# Minibinder variants against a STAS/SEC14 domain-containing protein

The target was a STAS/SEC14 domain-containing protein from Cyanobacteriota.

Target sequence: MTPATDIRRRAIELIEQLSEERLTAVVQLLEFLSEPSKFAASNPIELALVEVIQRRLPPNEQKRLEELRKRGEWGELTDMEHEELIQYEDQLEQWRVERLEALMELARLRNMDVLTLNRQLVSESKLFHAV

Starting binder sequence: SYSHIEVDVEEVERELERRLRMFVREPEVKATVTPEKLSDGRPYYRLHLLLRWILDGEVIFREKRILIRGPKSQEDLVDRVLYRIVSWELLGVN

Predicted starting complex, target first:
């Protein structure tokens, strides 16, 4: 018997011993705790997913990438700069896959729509960076 | 060694539309796929995409031009294009 199974069995036993009034309060608490957004900050698995979702290039690399993309659209890249841009895009391609997979998994864990979750995480990121 | 793969553009459009339905309503994709080569001979694809979908009750139109280096198959090409569309247009990230 695993520790998680032991705890679940004990929880059921305690619930069966509760008076109706106390059971109502416990059910309300369980309903509150089972909402995915309530555990986002304390869950190590979800924290790791958020870290992947919010990964960004360092500001100097982001600025360089934007310069390369703009000049590439105007046909102004040298061969060396063209290769540099492609290497950035290849790295970002891998990050896009990892980010979307992490976002879909976190949405599943929180029982949320993927785009709604993304908007929430963007808002939270802006709040933290404002501090 | 790199080589161009065979691309059925209409199937690419259909697959992108099918997979975009996970995120948006009534996606429509028009794609032009042009095989090209770097100066050293390495192949890549230039794609011109016209995109339409309904999101939050609004009809959205987008035009994108992207470069894809060295897809191993049409499915790989579709995956890479899908992830770029989703990231740029729906998630607002690189």

All structures and binding effects described here were predicted by computation, and none was measured in an experiment.

## 1. Trp88Gln

The first candidate replaced Trp88, in the binder's second helix, with glutamine. The tryptophan only grazed target Arg69 and Arg96. The swap was predicted to stabilize the complex greatly, and this candidate became the baseline.

Gln88 stayed just as loosely in touch with those arginines, while binder Tyr83 gained packing against target Arg96. A bulky ring that contributed little may have hindered the helix from settling against this charged patch, where a flexible polar side chain was easier to accommodate.

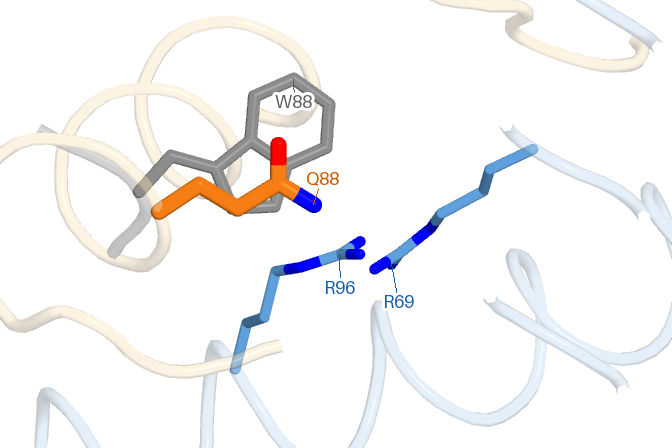
Trp88Gln beside target Arg69 and Arg96, with the old side chain in gray, the new one in orange and target residues in blue. Only one of the repeated predictions is pictured each time, with dashes for its possible hydrogen bonds; the description keeps to bonds found in a majority of the models.

## 2. Arg69Tyr

The binder's own Arg69, on its third strand, was changed to tyrosine. The arginine formed salt bridges with target Glu83 and Asp90 and rested against Ile86. Predicted binding was essentially unchanged, so the baseline was kept.

Tyr69 hydrogen-bonded to target His82 and packed against His82, Leu85 and Ile86. Elsewhere, binder Phe23, Arg46 and Leu67 gained contacts, while binder Leu91 and Asn94 lost hydrogen bonds to target Asn118 and Arg69, respectively. The gains and losses may have roughly cancelled.

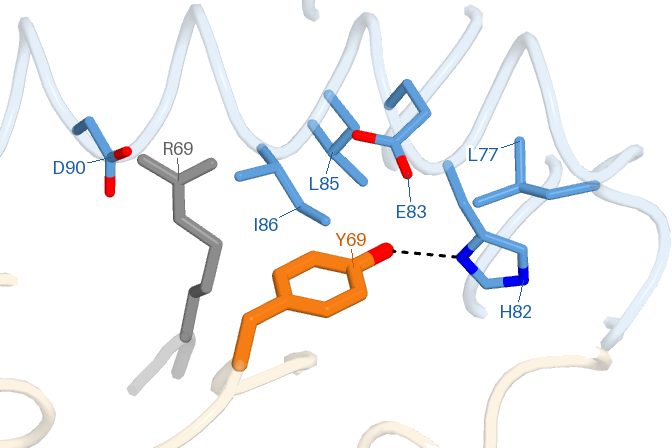
Arg69Tyr on the binder, with target His82, Glu83, Leu85, Ile86 and Asp90.

## 3. Glu26Asn

Asparagine took the place of Glu26, a binder loop residue with no lasting contact with the target. The predicted effect was neutral, and the swap was not carried forward.

Asn26 did not engage the target either, although binder Leu67 picked up packing against target Ile86. The negative charge on this loop appeared to matter little.

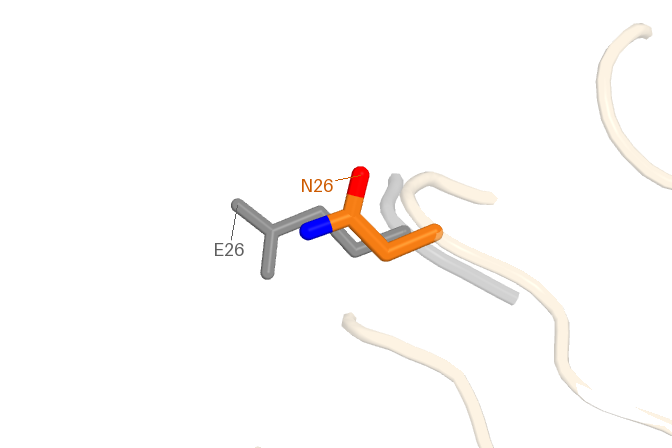
Glu26Asn, with no target residue near enough to be drawn.

## 4. Leu51Tyr

Leu51, on the binder's second strand, made no consistent contact with the target and was swapped for tyrosine. This candidate was expected to be a much weaker binder than the baseline and was set aside.

Tyr51 also stayed out of the interface, so the contacts did not explain the result. One possibility is that the larger, more polar side chain disturbed the binder's own fold.

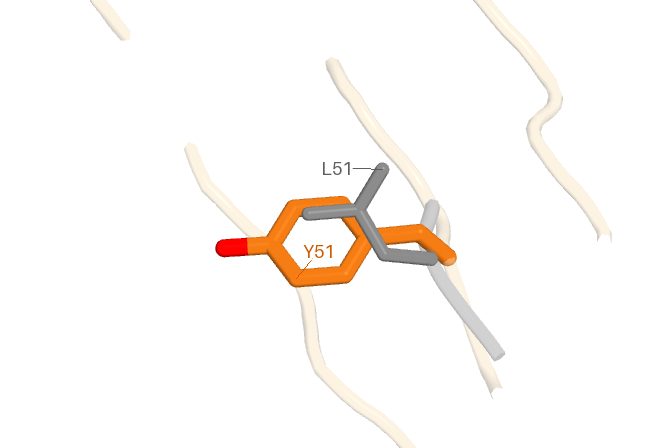
Leu51Tyr, shown without target residues because none lay close by.

## 5. Asn94Gln

The binder's C-terminal Asn94 was lengthened to glutamine. The asparagine hydrogen-bonded to target Gln62 and Arg69, lay against Leu92 and used its backbone to bond with Arg96. The predicted effect was negative, and Asn94 stayed.

Gln94 kept the links to target Gln62, Leu92 and Arg96, reached Arg56 and Leu57, and now bonded to target Arg69 through its backbone. Binder Val93 also met target Arg56. The shorter asparagine may have placed its amide better among these polar groups, something the wider reach did not make up for.

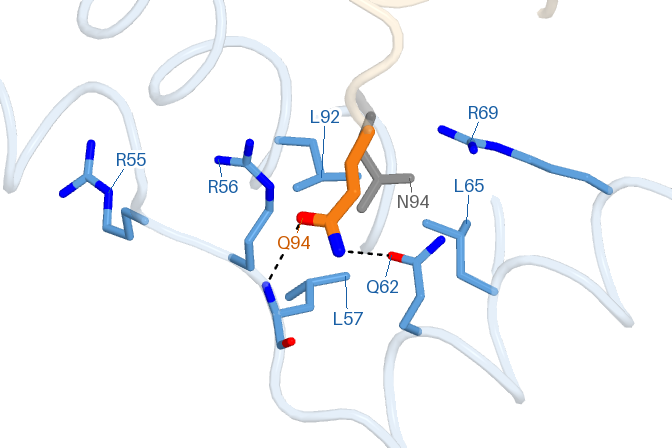
Asn94Gln among target Arg56, Leu57, Gln62, Arg69 and Leu92.

## 6. Leu91Asp

This candidate put aspartate in place of Leu91, in the binder's second helix. The leucine packed against target Leu103 and Asn118, and its backbone hydrogen-bonded to Asn118. The swap was predicted to destabilize the complex severely and was dropped.

The binder could no longer be placed reliably on the target, leaving no new contacts to interpret. Burying a charge beside target Leu103 would probably be costly, since aspartate must shed water and cannot replace leucine's nonpolar surface.

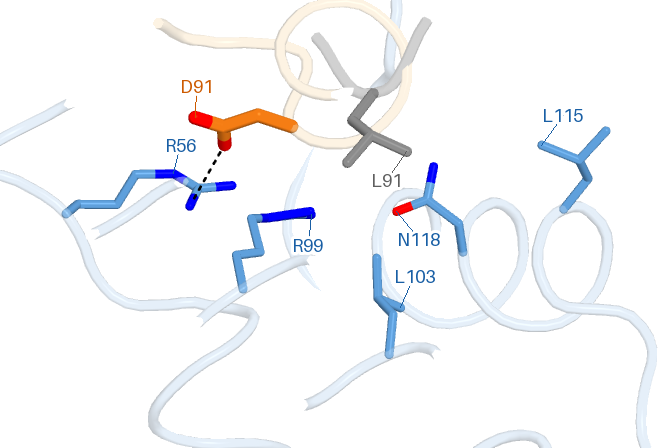
Leu91Asp with target Arg99, Leu103, Leu115 and Asn118.

## 7. Arg69Val

Binder Arg69, which paired with target Glu83 and Asp90 and leaned on Ile86, was shortened to valine. The candidate was about as good a predicted binder as the baseline, which remained in place.

Val69 lost the salt bridges and only brushed target Ile86, while binder Met22 gained contact with target Met104. The salt bridges may have offered little net benefit, as is common for charge pairs that compete with water.

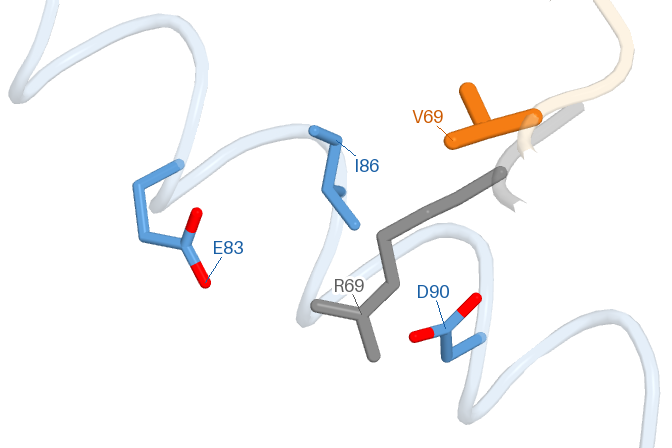
Arg69Val on the binder, near target Glu83, Ile86 and Asp90.

## 8. Tyr83Phe

Tyr83, in the binder's second helix, lay across target Arg96, Val97 and Leu100. Swapping it for phenylalanine removed only the hydroxyl. The result was a far poorer predicted binder, and the tyrosine was retained.

Phe83 touched the same residues, but packing was lost elsewhere: binder Phe23, Leu91 and Asn94 parted from target Leu100, Leu103 and Leu92, respectively. No hydrogen bond from the hydroxyl to the target had been seen, so its role was unclear. It may have helped set the helix's position.

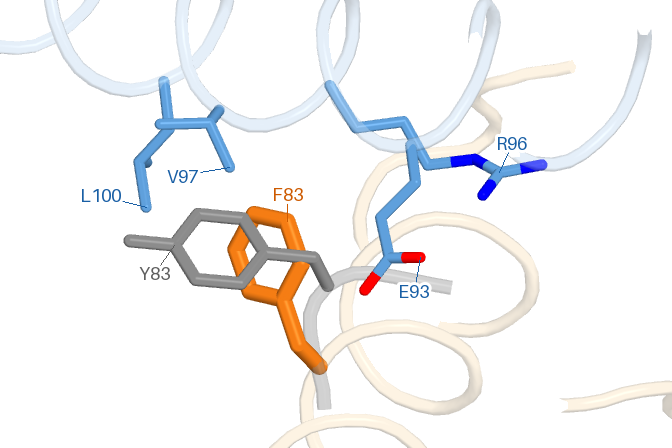
Tyr83Phe opposite target Glu93, Arg96, Val97 and Leu100.

## 9. Arg46Leu

On the binder's second strand, Arg46 donated a hydrogen bond to the backbone of target Gly72. With leucine in its place, the candidate was expected to be a weaker binder, and the baseline stood.

Leu46 had no persistent contact with the target. Leucine is shorter and has no side-chain donor, so the loss of this backbone link was the likely cause.

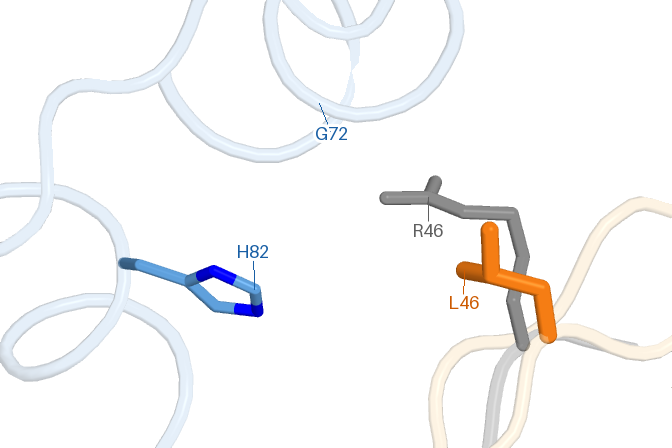
Arg46Leu with target Gly72 and His82.

## 10. Tyr83Trp

Binder Tyr83, packed against target Arg96, Val97 and Leu100, was enlarged to tryptophan. This swap was predicted to destabilize the complex and was not kept.

Trp83 held on to target Leu100 alone, although binder Arg80 gained a salt bridge with target Asp90. The broader ring probably fitted this surface less well. Together with the phenylalanine result, this suggested that both the shape and the hydroxyl of tyrosine mattered.

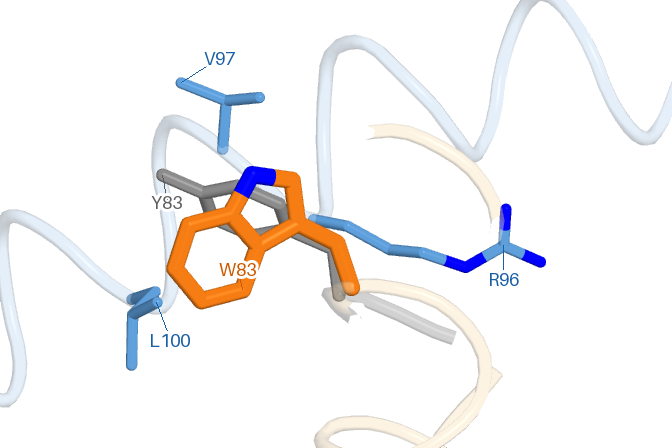
Tyr83Trp facing target Arg96, Val97 and Leu100.

## 11. Arg84Glu

Glutamate reversed the charge of Arg84 in the binder's second helix. The arginine formed a salt bridge with target Glu89 and packed against target Arg96, close to its like charge. The predicted effect was negative, so Arg84 remained.

Glu84 kept the packing and formed a salt bridge with target Arg96, but the link to Glu89 disappeared, as did binder Tyr83's contact with Arg96. The new pairing may have drawn that arginine away from the tyrosine, and the nearby target Glu89 and Glu93 may have disfavored another acid.

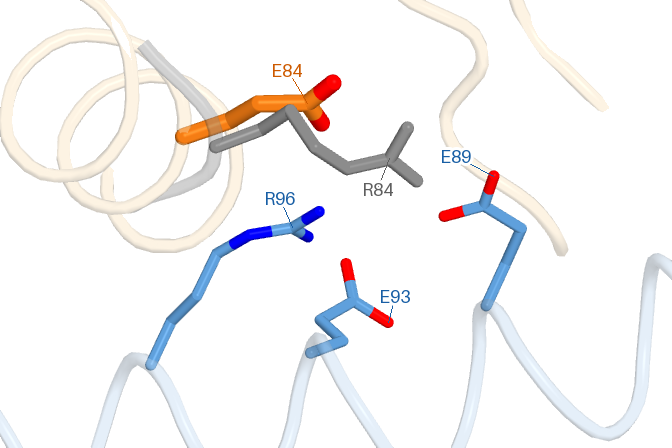
Arg84Glu amid target Glu89, Glu93 and Arg96.

## 12. Val93Tyr

Val93, in the binder's C-terminal loop, rested against target Arg99 and was changed to tyrosine. The candidate was expected to be a much weaker binder, and the baseline was unchanged.

Tyr93 packed against target Arg56, Arg99 and Asn118 and hydrogen-bonded to Asn118. However, binder Tyr83 lost its contact with target Arg96, and binder Asn94 lost its hydrogen bond to target Arg69. Making room for the ring probably displaced more valuable interactions.

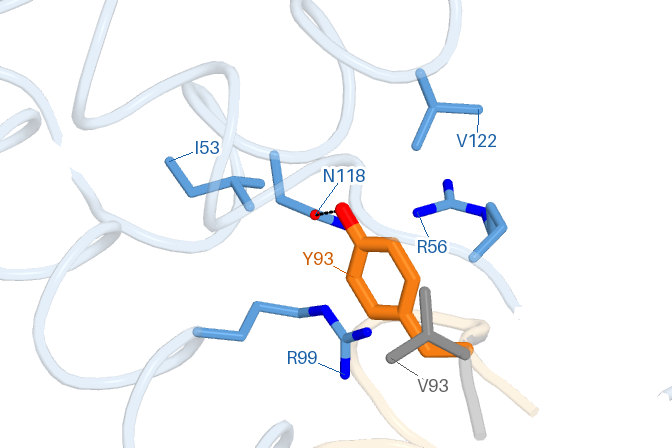
Val93Tyr with target Ile53, Arg56, Arg99, Asn118 and Val122.

## 13. Val93Trp

The same binder valine, with its contact to target Arg99, was next replaced by tryptophan. The predicted effect was strongly negative, and Val93 was kept.

Trp93 lay against target Arg99, Leu100 and Leu103 and hydrogen-bonded to Asn118. Binder Tyr83 and Asn94 suffered the same losses as in the previous candidate, and binder Phe23 also left target Leu100. The shared pattern suggested that bulk here unsettled the surrounding interface.

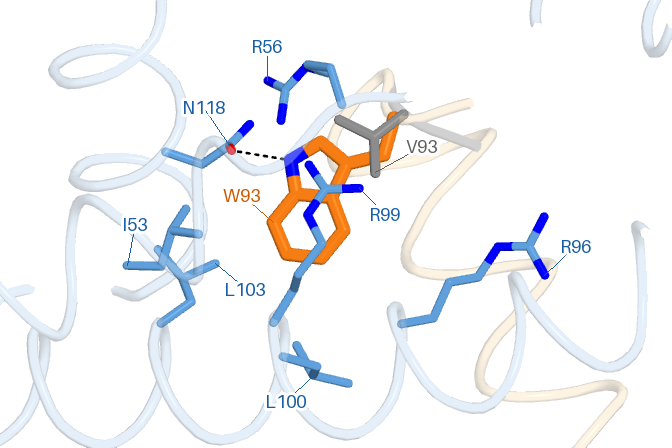
Val93Trp beside target Arg96, Arg99, Leu100, Leu103 and Asn118.

## 14. Leu82Phe

Leu82, in the binder's second helix, had no regular contact with the target and was swapped for phenylalanine. This gave a better predicted binder, which became the baseline and carried both Gln88 and Phe82.

Phe82 only skimmed target Leu100, but binder Phe23 gained packing against target Val114. The benefit may have been indirect, with the larger ring filling space within the binder and supporting the residues that face this hydrophobic patch.

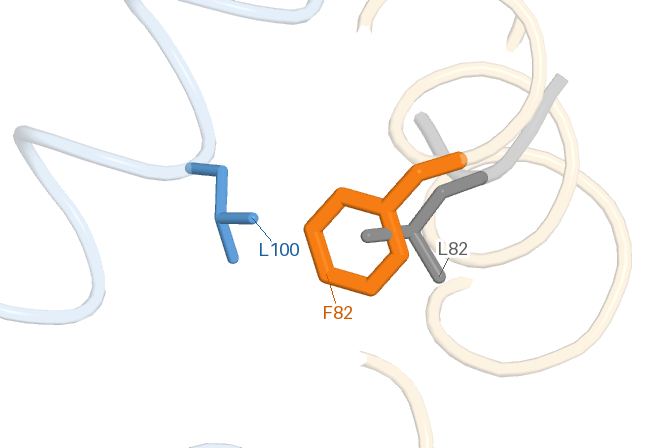
Leu82Phe near target Leu100.

## 15. Leu38Ile

Leu38, on the binder's first strand, sat against target His82 and was exchanged for isoleucine. The swap was predicted to leave the stability of the complex about the same and was not adopted.

Ile38 preserved the packing, although binder Tyr44 lost a hydrogen bond to target His82. Either of these similarly sized nonpolar side chains seemed able to cover the histidine.

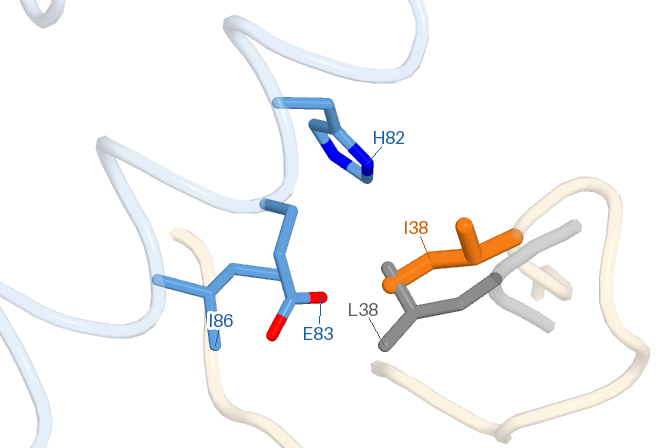
Leu38Ile with target His82, Glu83 and Ile86.

## 16. Arg69Tyr

Tyrosine again replaced binder Arg69, now in the baseline containing Phe82. The arginine still bridged to target Glu83 and Asp90 and touched Ile86. This time the predicted effect was positive, and the candidate became the baseline.

As before, Tyr69 hydrogen-bonded to target His82 and packed against His82, Leu85 and Ile86, a partly nonpolar surface plausibly suited to a ring with a polar tip. Binder Arg46 and Leu67 gained contacts with target Gly72, and binder Arg65 with target Glu73. Binder Tyr44 gave up its hydrogen bond to target His82 and its packing against Ile86.

Unlike in candidate 2, the hydrogen bonds of binder Leu91 and Asn94 survived. Phe82, the only sequence difference between the two candidates, may have allowed the tyrosine to settle without straining the binder's C-terminal end.

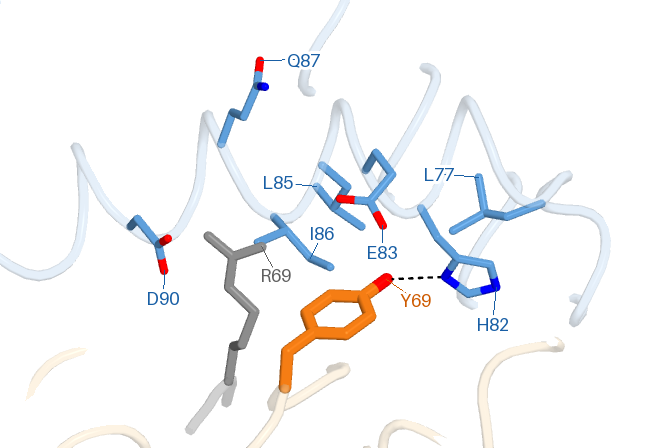
Arg69Tyr on the binder, alongside target His82, Glu83, Leu85, Ile86, Gln87 and Asp90.

## 17. Ser39Arg

Ser39, in a binder loop, hydrogen-bonded to target Asp79 and was changed to arginine. The candidate was expected to bind about as strongly as the baseline, so the serine stayed.

Arg39 packed against target Asp79 and formed a salt bridge with it. The cost of ordering a long, well-hydrated side chain may have offset the added attraction.

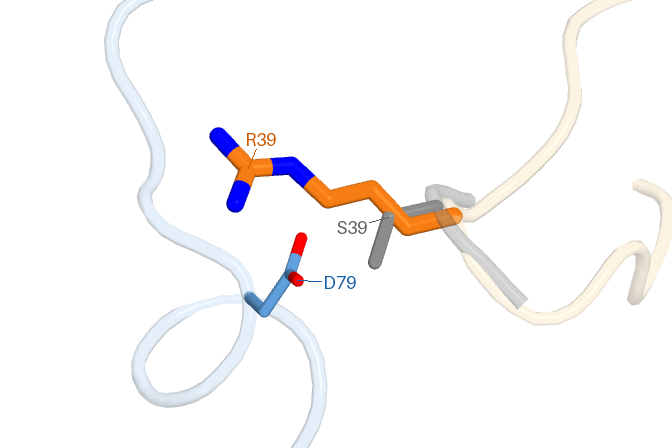
Ser39Arg next to target Asp79.

## The final design

Candidate 16 was the best overall, combining Trp88Gln, Leu82Phe and Arg69Tyr. It was a far better predicted binder than the starting design, and its interface was modelled with confidence.

Final binder sequence: SYSHIEVDVEEVERELERRLRMFVREPEVKATVTPEKLSDGRPYYRLHLLLRWILDGEVIFREKRILIYGPKSQEDLVDRVFYRIVSQELLGVN

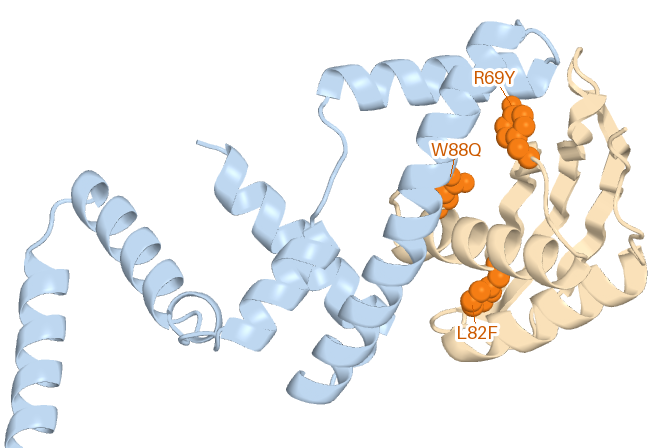
The whole final complex, with the target in pale blue, the binder in pale orange and the side chains changed from the start as orange spheres.

## What this target wants from a binder

The predictions favored a binder helix laid along target Arg96, Val97, Leu100 and Leu103, with tyrosine at binder position 83 and nonpolar leucine at 91. Binder Phe23 and Val86 added hydrophobic cover over target Leu100, though neither was varied. At the margins of the helix's contact surface, glutamine was strongly preferred to tryptophan at 88, and phenylalanine was preferred to leucine at 82.

Around this core, the favored binder residues were a positive Arg84 near target Glu89, a long hydrogen-bond donor in Arg46 for the backbone of target Gly72, a compact Val93 against target Arg99, and the short amide of Asn94 for target Gln62 and Arg69. Binder Tyr69 helped at target His82, Leu85 and Ile86, but only with Phe82 present. Binder positions 26, 38 and 39 tolerated the swaps tried.

The predictions argued against aspartate at binder position 91, large aromatics at 93, phenylalanine or tryptophan at 83, charge reversal at 84, leucine at 46, a longer amide at 94 and tyrosine at 51. Overall, they favored side chains that preserved the packing of the binder's second helix and the hydrogen bonds of its tail over those that simply touched more of the target.